A protein surface that mixes greasy side chains with charged ones asks two things of a binder: cover the hydrocarbon, and avoid burying a charge without a partner. The target here, a bacterial SiaC family regulatory phosphoprotein domain-containing protein, offers such a site, with methionine, valine and phenylalanine set among acidic and basic residues. Every structure and binding effect below is a computed best guess, not a measurement.

The target sequence: MELLSRVASISSPAVYFDPENGQLTMSGESYPENTFEFYAPIIGWLKAFVAETDFAITLTLELAYLNTGSVKCLMDIFDLLEDAFQEGRQVLIIWRYHKKNSRALETAEEFSEDLMLPFQIEAL

The starting design, a 74-residue minibinder: MSRRKRARRYLIYYRLLYRFARDQPNLSPEVQEAARPLKRFIQEFEESGGNLDFLERNPPYFQRLVQVLERYLA

Predicted structure:
């Protein structure tokens, strides 16, 4: 399957999902004008990756801002990874935030509360 | 998706929605007052231990309030 790579814009994060090693990253701000259009290919790629490979998955996130549509899409992503984790897949989520961004920290804490997969929250 | 997993997704989303609305500068007092029932709802849901029947108790009024807040926060 192909590399998923996107350059960040003012309103959308950079994305780099490497199918050859399971190192997946997203960084920047996320408030795309059409949230479904932005996230549907990312979620589809992840579904295919989970179904077609057995690599350990590390998703590293450095998201400074999320609008409500992006929150819903991230919940779908995390649910997909949690389901894979519950089926035995090795999964790690790393959430990185800048120390002055308490909103990003609180957001990560809310997301991690219901997940059994390893979820690391790291100050930058 | 299990009932427990669904209930926790709603809780996470509503907490974040409330925090986003609270943190917006220049929201009118009227919009801020509209967010107050969401905070009360979240507190009651937490106190119930995430009881999904609690969420279904007032779906029409609550869902409309959430939609209003989502429009201001989009």
């Amino acid at each position: 399957m192909e590399l998923l790579s996107r350059v960040a814009s003012i309103s959308s994060p950079a994305v780099y999902f490497d199918p050859e090693n399971g190192q997946l990253t997203m960084s920047g701000e996320s408030y795309p004008e059409n949230t479904f259009e932005f996230y549907a290919p990312i979620i589809g790629w992840l579904k295919a990756f989970v179904a077609e490979t057995d690599f350990a998955i590390t998703l590293t996130l450095e998201l400074a801002y999320l609008n409500t549509g992006s929150v819903k899409c991230l919940m779908d992503i995390f649910d997909l990874l949690e389901d894979a984790f519950q089926e035995g897949r090795q999964v790690l989520i790393i959430w990185r935030y800048h120390k002055k961004n308490s909103r990003a920290l609180e957001t990560a804490e809310e997301f991690s509360e219901d997940l059994m997969l390893p979820f690391q929250i790291e100050a930058l | 998706m299990s009932r427990r997993k669904r209930a926790r997704r709603y809780l996470i989303y509503y907490r974040l929605l409330y925090r986003f609305a609270r943190d917006q500068p220049n929201l009118s007092p009227e919009v801020q007052e509209a967010a107050r029932p969401l905070k009360r709802f979240i507190q009651e849901f937490e106190e119930s231990g995430g009881n999904l029947d609690f969420l279904e108790r007032n779906p029409p009024y609550f869902q409309r309030l959430v939609q209003v807040l989502e429009r201001y926060l989009a």

The binder lays its first helix across the site. Its Y13, L16, L17 and F20 meet a patch formed by the target's T68, V71, M75, T107 and F111, while its arginines reach for nearby carboxylates. Each candidate is built on the incumbent, the best design so far, and compared with it. Substitutions always refer to the binder.

## Candidate 1: R9Q

In silico, R9Q should leave affinity about where it is. The binder's R9, in helix 1, rests on the target's M75 and forms salt bridges with D76 and D79. Glutamine keeps the packing and hydrogen bonds to the same aspartates, while the binder's R8 switches from the target's D114 to D79. A neutral polar group apparently suffices, but the starting design remains the incumbent.

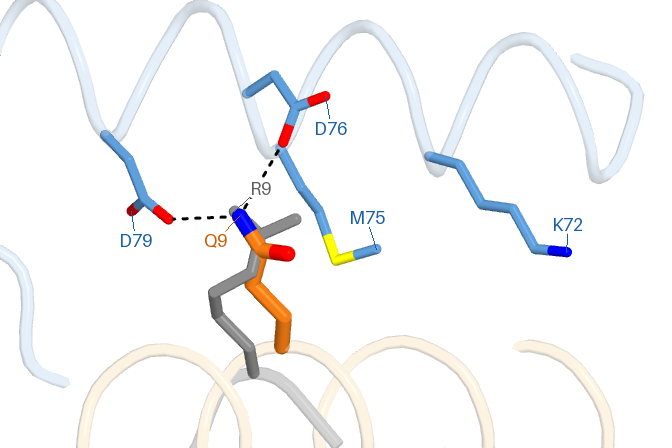
R9Q, with the old side chain in gray, the new one in orange and the target's K72, M75, D76 and D79 in blue. Each close-up shows one of several predicted models, with close polar atoms joined by dashes; the text goes by what most predictions agree on, which may be fewer bonds.

## Candidate 2: R9Y+L16Q

The predicted verdict on R9Y+L16Q is destabilizing for binding. Tyrosine replaces an arginine paired with target aspartates, and glutamine replaces a helix 1 leucine lying against the target's T107, E110 and F111. The model cannot place this candidate reliably, so its new contacts are unknown. Either substitution could be responsible, and neither is kept.

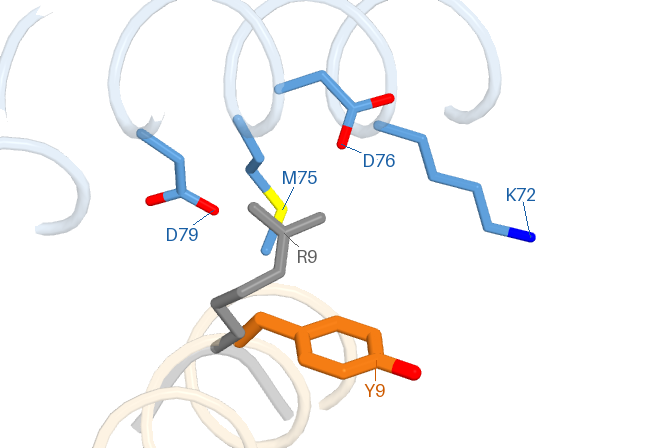
R9Y, overlaid on the earlier pose, near the target's M75, D76 and D79.

## Candidate 3: Q24P

With Q24P, the complex is expected to form less readily. The binder's Q24, in the loop after helix 1, only grazes the target's Y65 and R103, so the old contacts explain little, and the new pose is uncertain. Proline may force the loop into a less suitable shape. The incumbent stays.

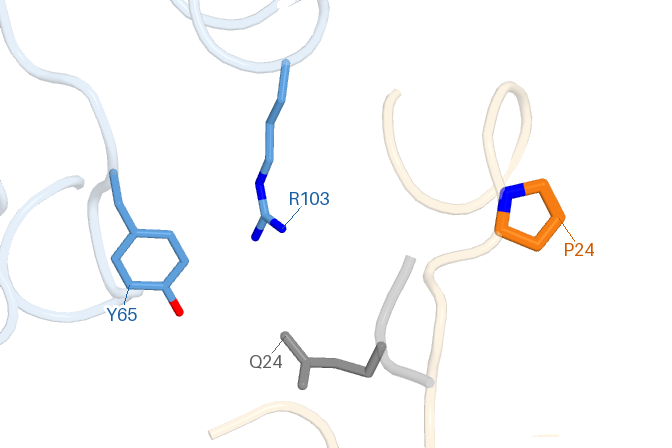
Q24P, overlaid on the earlier pose, beside the target's Y65 and R103.

## Candidate 4: R9K

R9K leaves the modelled binder about as sticky toward the target as before. Lysine retains a positive charge on a long stem, which could suit the target's D79 and M75 much as arginine does. No dependable pose confirms that, and R9 stays.

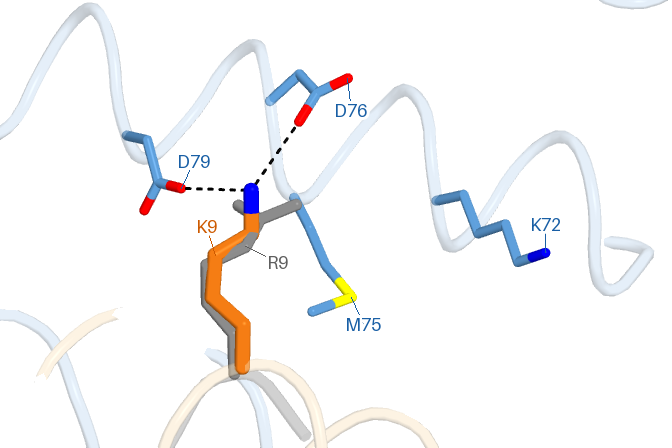
R9K with the target's K72, M75, D76 and D79.

## Candidate 5: R9L+R22N

It seems from the prediction that R9L+R22N is unfavorable to binding. Leucine cannot hydrogen bond to the target's D76 and D79, as arginine, glutamine and lysine can. But R22, which brushes the target's E106 from the end of helix 1, changes too, and asparagine is a poor helix former. With no trustworthy pose, the causes cannot be separated. Both are dropped.

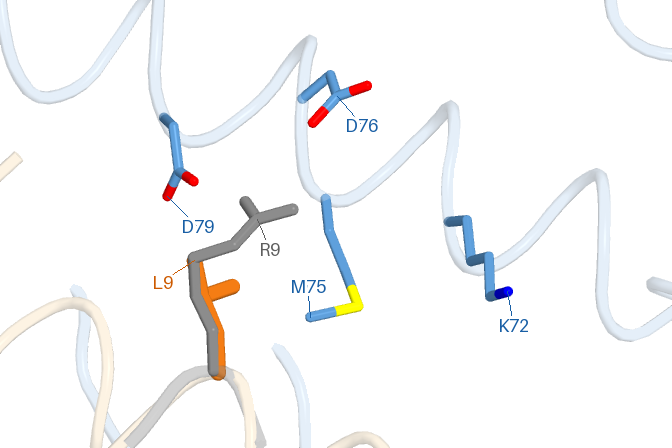
R9L, overlaid on the earlier pose, near the target's M75, D76 and D79.

## Candidate 6: R19L

By computation, R19L should raise affinity. The binder's R19, in helix 1, lies against the target's E106 and forms salt bridges with E106 and E110. Leucine keeps only the packing on E106, and the binder's I12 also loses touch with E110. Exposed salt bridges often earn little because water competes for both partners, so a less flexible, helix-friendly side chain against the glutamate's stem may be the better bargain. R19L joins the incumbent.

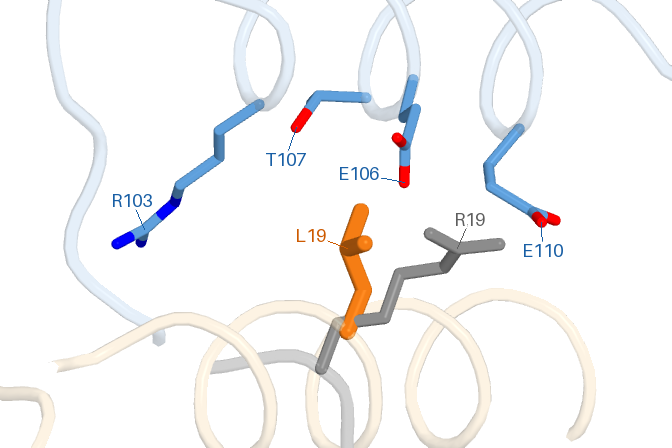
R19L with the target's R103, E106, T107 and E110.

## Candidate 7: Y13W+Q24Y

Y13W+Q24Y is predicted to be strongly destabilizing for binding. The binder's Y13 nestles mid-helix against the target's T68, V71, K72 and M75, whereas Q24 is peripheral. Tryptophan may be too bulky for that spot, but the pose is unresolved and the new loop tyrosine could also be to blame. Neither is carried forward.

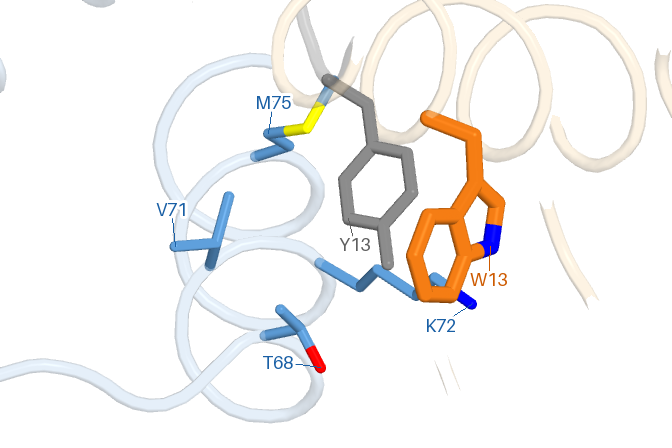
Y13W, overlaid on the earlier pose, among the target's T68, V71, K72 and M75.

## Candidate 8: Y10R

After Y10R, the modelled complex forms about as readily. Position 10 is in helix 1, but neither tyrosine nor arginine makes lasting contact with the target, which probably explains the indifference. The incumbent is unchanged.

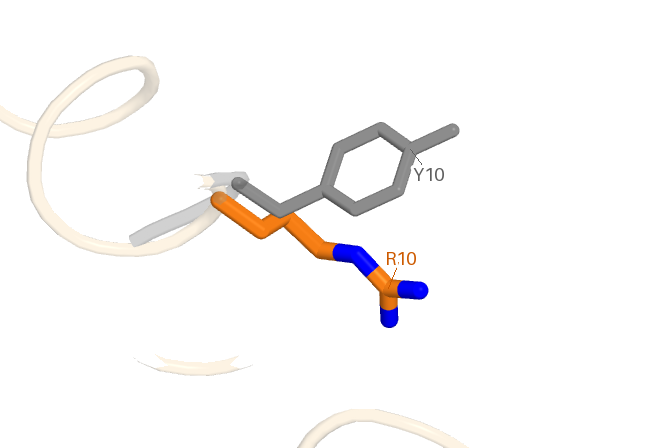
Y10R, with no target residue close enough to draw.

## Candidate 9: L16Q

L16Q is expected to make the binder far less sticky toward the target. Leucine covers the target's T107, E110 and F111, and with glutamine no convincing pose emerges. The likely cost is burying an amide that would rather be in water. This substitution could also account for candidate 2's decline, so that result says little about R9Y. L16 stays.

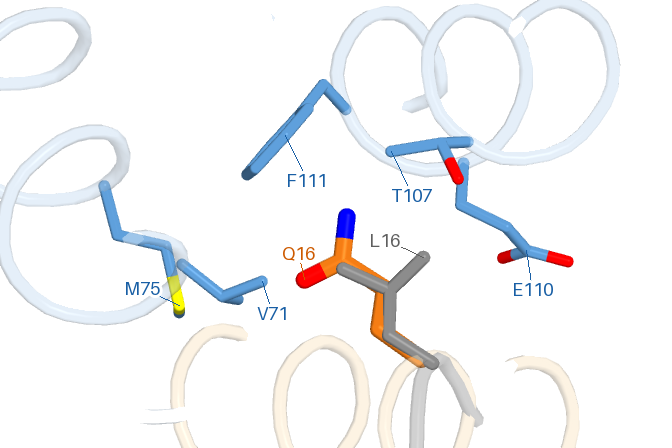
L16Q, overlaid on the earlier pose, with the target's V71, M75, T107, E110 and F111.

## Candidate 10: I12T+P59H

I12T+P59H appears favorable to binding in the model. In helix 1, isoleucine packs against the target's M75, while threonine instead hydrogen bonds to D114. The binder's Y13 also loses its packing on the target's T68. A small hydroxyl-bearing residue plausibly suits this border between greasy and acidic surface. Position 59, in helix 3, has no persistent target contact either way, but replacing proline could affect the fold, so credit cannot be assigned. Both enter the incumbent.

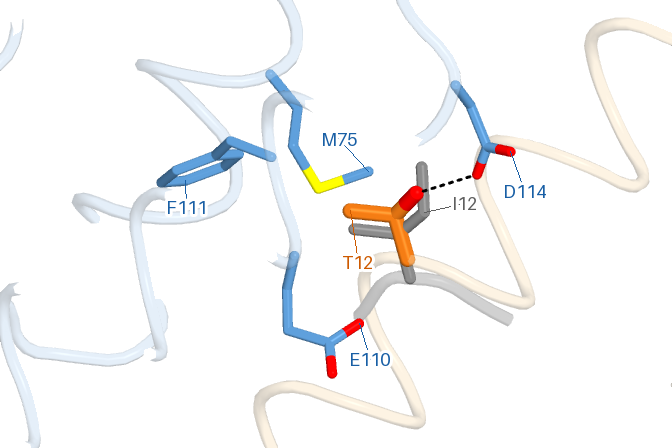
I12T with the target's M75, E110, F111 and D114.

## Candidate 11: L52P+A74V

In silico, L52P+A74V should strengthen binding. Position 52, in helix 3, stays clear of the target. At the binder's C-terminus, alanine merely skims the target's N67, whereas valine makes a backbone hydrogen bond to Y65. That bond needs no particular side chain, so the tail may simply sit differently. The binder's T12 gains packing on the target's M75, while its R8 and L73 lose theirs on D114 and T68. Both substitutions are kept, their separate contributions unknown.

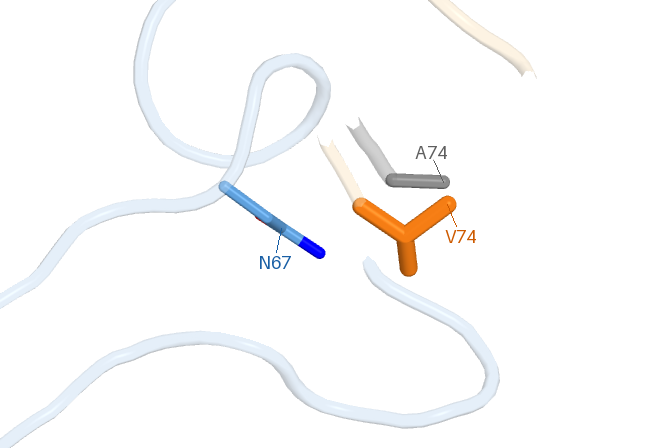
A74V beside the target's N67.

## Candidate 12: F20M

The computed verdict on F20M is roughly neutral for binding. The binder's F20, late in helix 1, leans on the target's V71 and R103, while methionine settles against N67 and T68. One large hydrophobic side chain can apparently stand in for another here. The incumbent keeps F20.

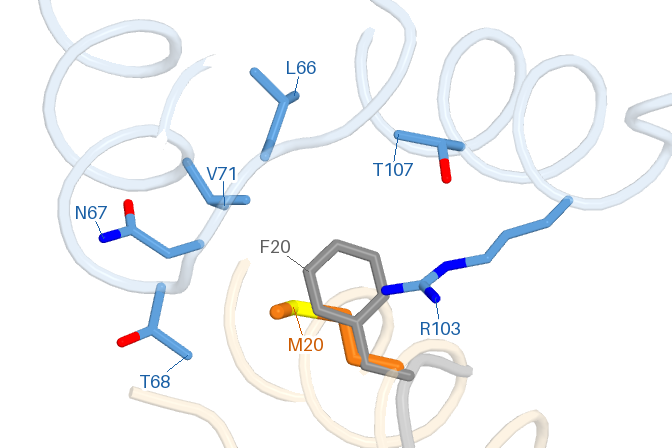
F20M with the target's N67, T68, V71 and R103.

## Candidate 13: K5E

Upon K5E, the complex is predicted to form about as readily. Early in helix 1, lysine pairs with the target's D83, whereas glutamate hardly reaches Q86. The binder's M1 picks up contacts with the target's D79, E82 and D83, while its R9 loses D76 and its F20 loses R103. This edge seems able to rearrange around a reversed charge. K5 is retained.

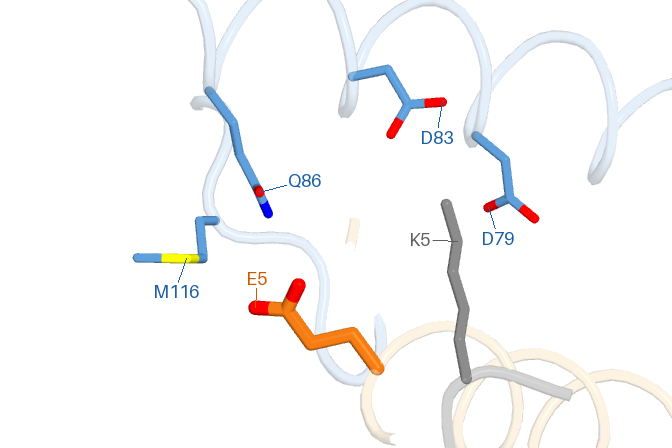
K5E with the target's D79, D83 and Q86.

## Candidate 14: L17Q

L17Q renders the modelled binder much less sticky toward the target. Both leucine and glutamine touch the target's T68 from helix 1, but the surroundings shift. The binder's Y13 loses the target's V71, and its R9 loses M75 and D76. New contacts, from the binder's D23 to the target's R103 and from its L73 to T68, evidently do not compensate. A polar residue here probably unsettles the central packing, and L17 stays.

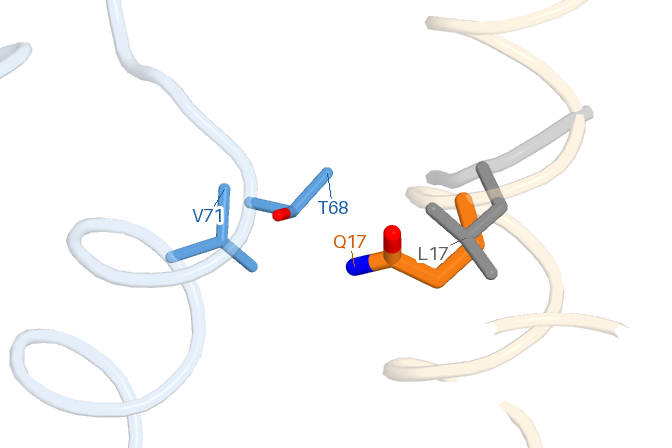
L17Q beside the target's T68 and V71.

## Candidate 15: F41L

F41L seems, by prediction, to favor binding. Neither residue at this helix 2 position holds any contact with the target, and the only gain is the binder's R8 packing against the target's D114. The contacts do not really explain the result, though the binder's helices may fit together differently. F41L joins the incumbent.

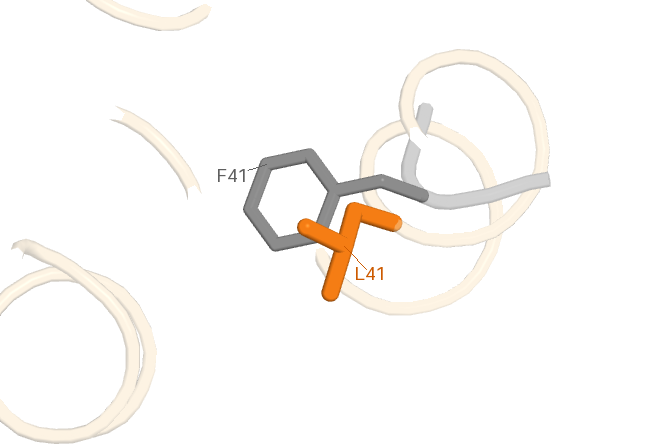
F41L, with no target residue near enough to show.

## Candidate 16: R22I

According to the model, R22I should raise affinity. In the incumbent, R22 forms a salt bridge with the target's E106. Isoleucine instead packs against R103, whose stem may welcome a nonpolar neighbor. Elsewhere, the binder's R8 and R9 engage the target's E113 and its T12 meets E110, while its K5 and R9 lose salt bridges to D83 and D76, and R8 loses its packing on D114. The benefit may therefore be spread along the helix. R22I is kept.

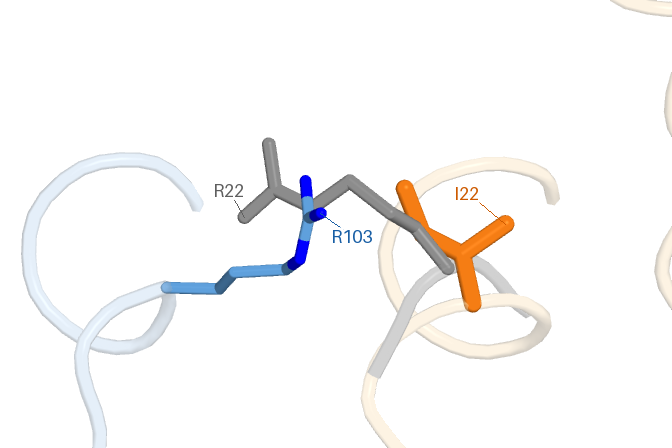
R22I beside the target's R103, with the old binder overlaid on the new pose.

## What the target wants

The best design overall is candidate 16, which carries I12T+R19L+R22I+F41L+L52P+P59H+A74V. It is predicted to bind far better than the starting design, with a confidently modelled interface.

Its sequence: MSRRKRARRYLTYYRLLYLFAIDQPNLSPEVQEAARPLKRLIQEFEESGGNPDFLERNHPYFQRLVQVLERYLV

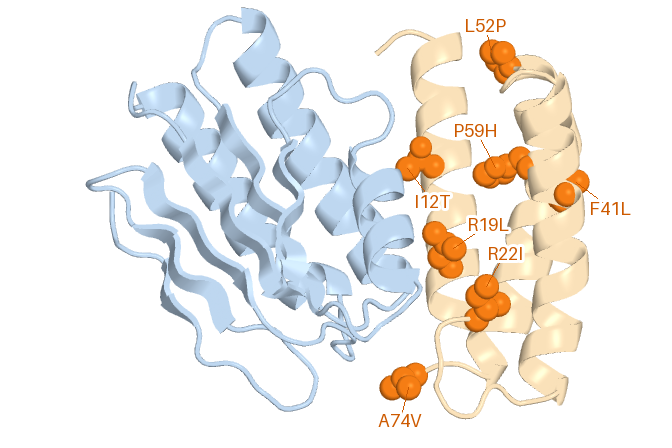
The final complex, with the target in pale blue, the binder in pale orange and the side chains that differ from the start as orange spheres.

The predictions favor a hydrophobic center on the binder's first helix. Its Y13, L16, L17 and F20 together cover the target's T68, V71, M75, T107 and F111. Leucine suits positions 16 and 17, where glutamine is very costly, and position 20 accepts phenylalanine or methionine. Tryptophan at 13 and proline in the loop at 24 are best avoided, although the tryptophan was never tested alone.

At the rim, the predictions prefer aliphatic side chains to arginine at binder positions 19 and 22, against the target's E106 and R103. Position 9, facing the target's M75 and D79, does about equally well with arginine, lysine or glutamine, all long hydrogen bond donors. The binder's R8 and R15 retain salt bridges to the target's acidic edge, though neither was varied. Its T12, beside the target's M75 and E110, and V74, against the target's Y31 and Y65, fit the model well, but each arrived with a second substitution. Overall, the predictions favor keeping the central patch nonpolar and making each charge at the edge earn its place.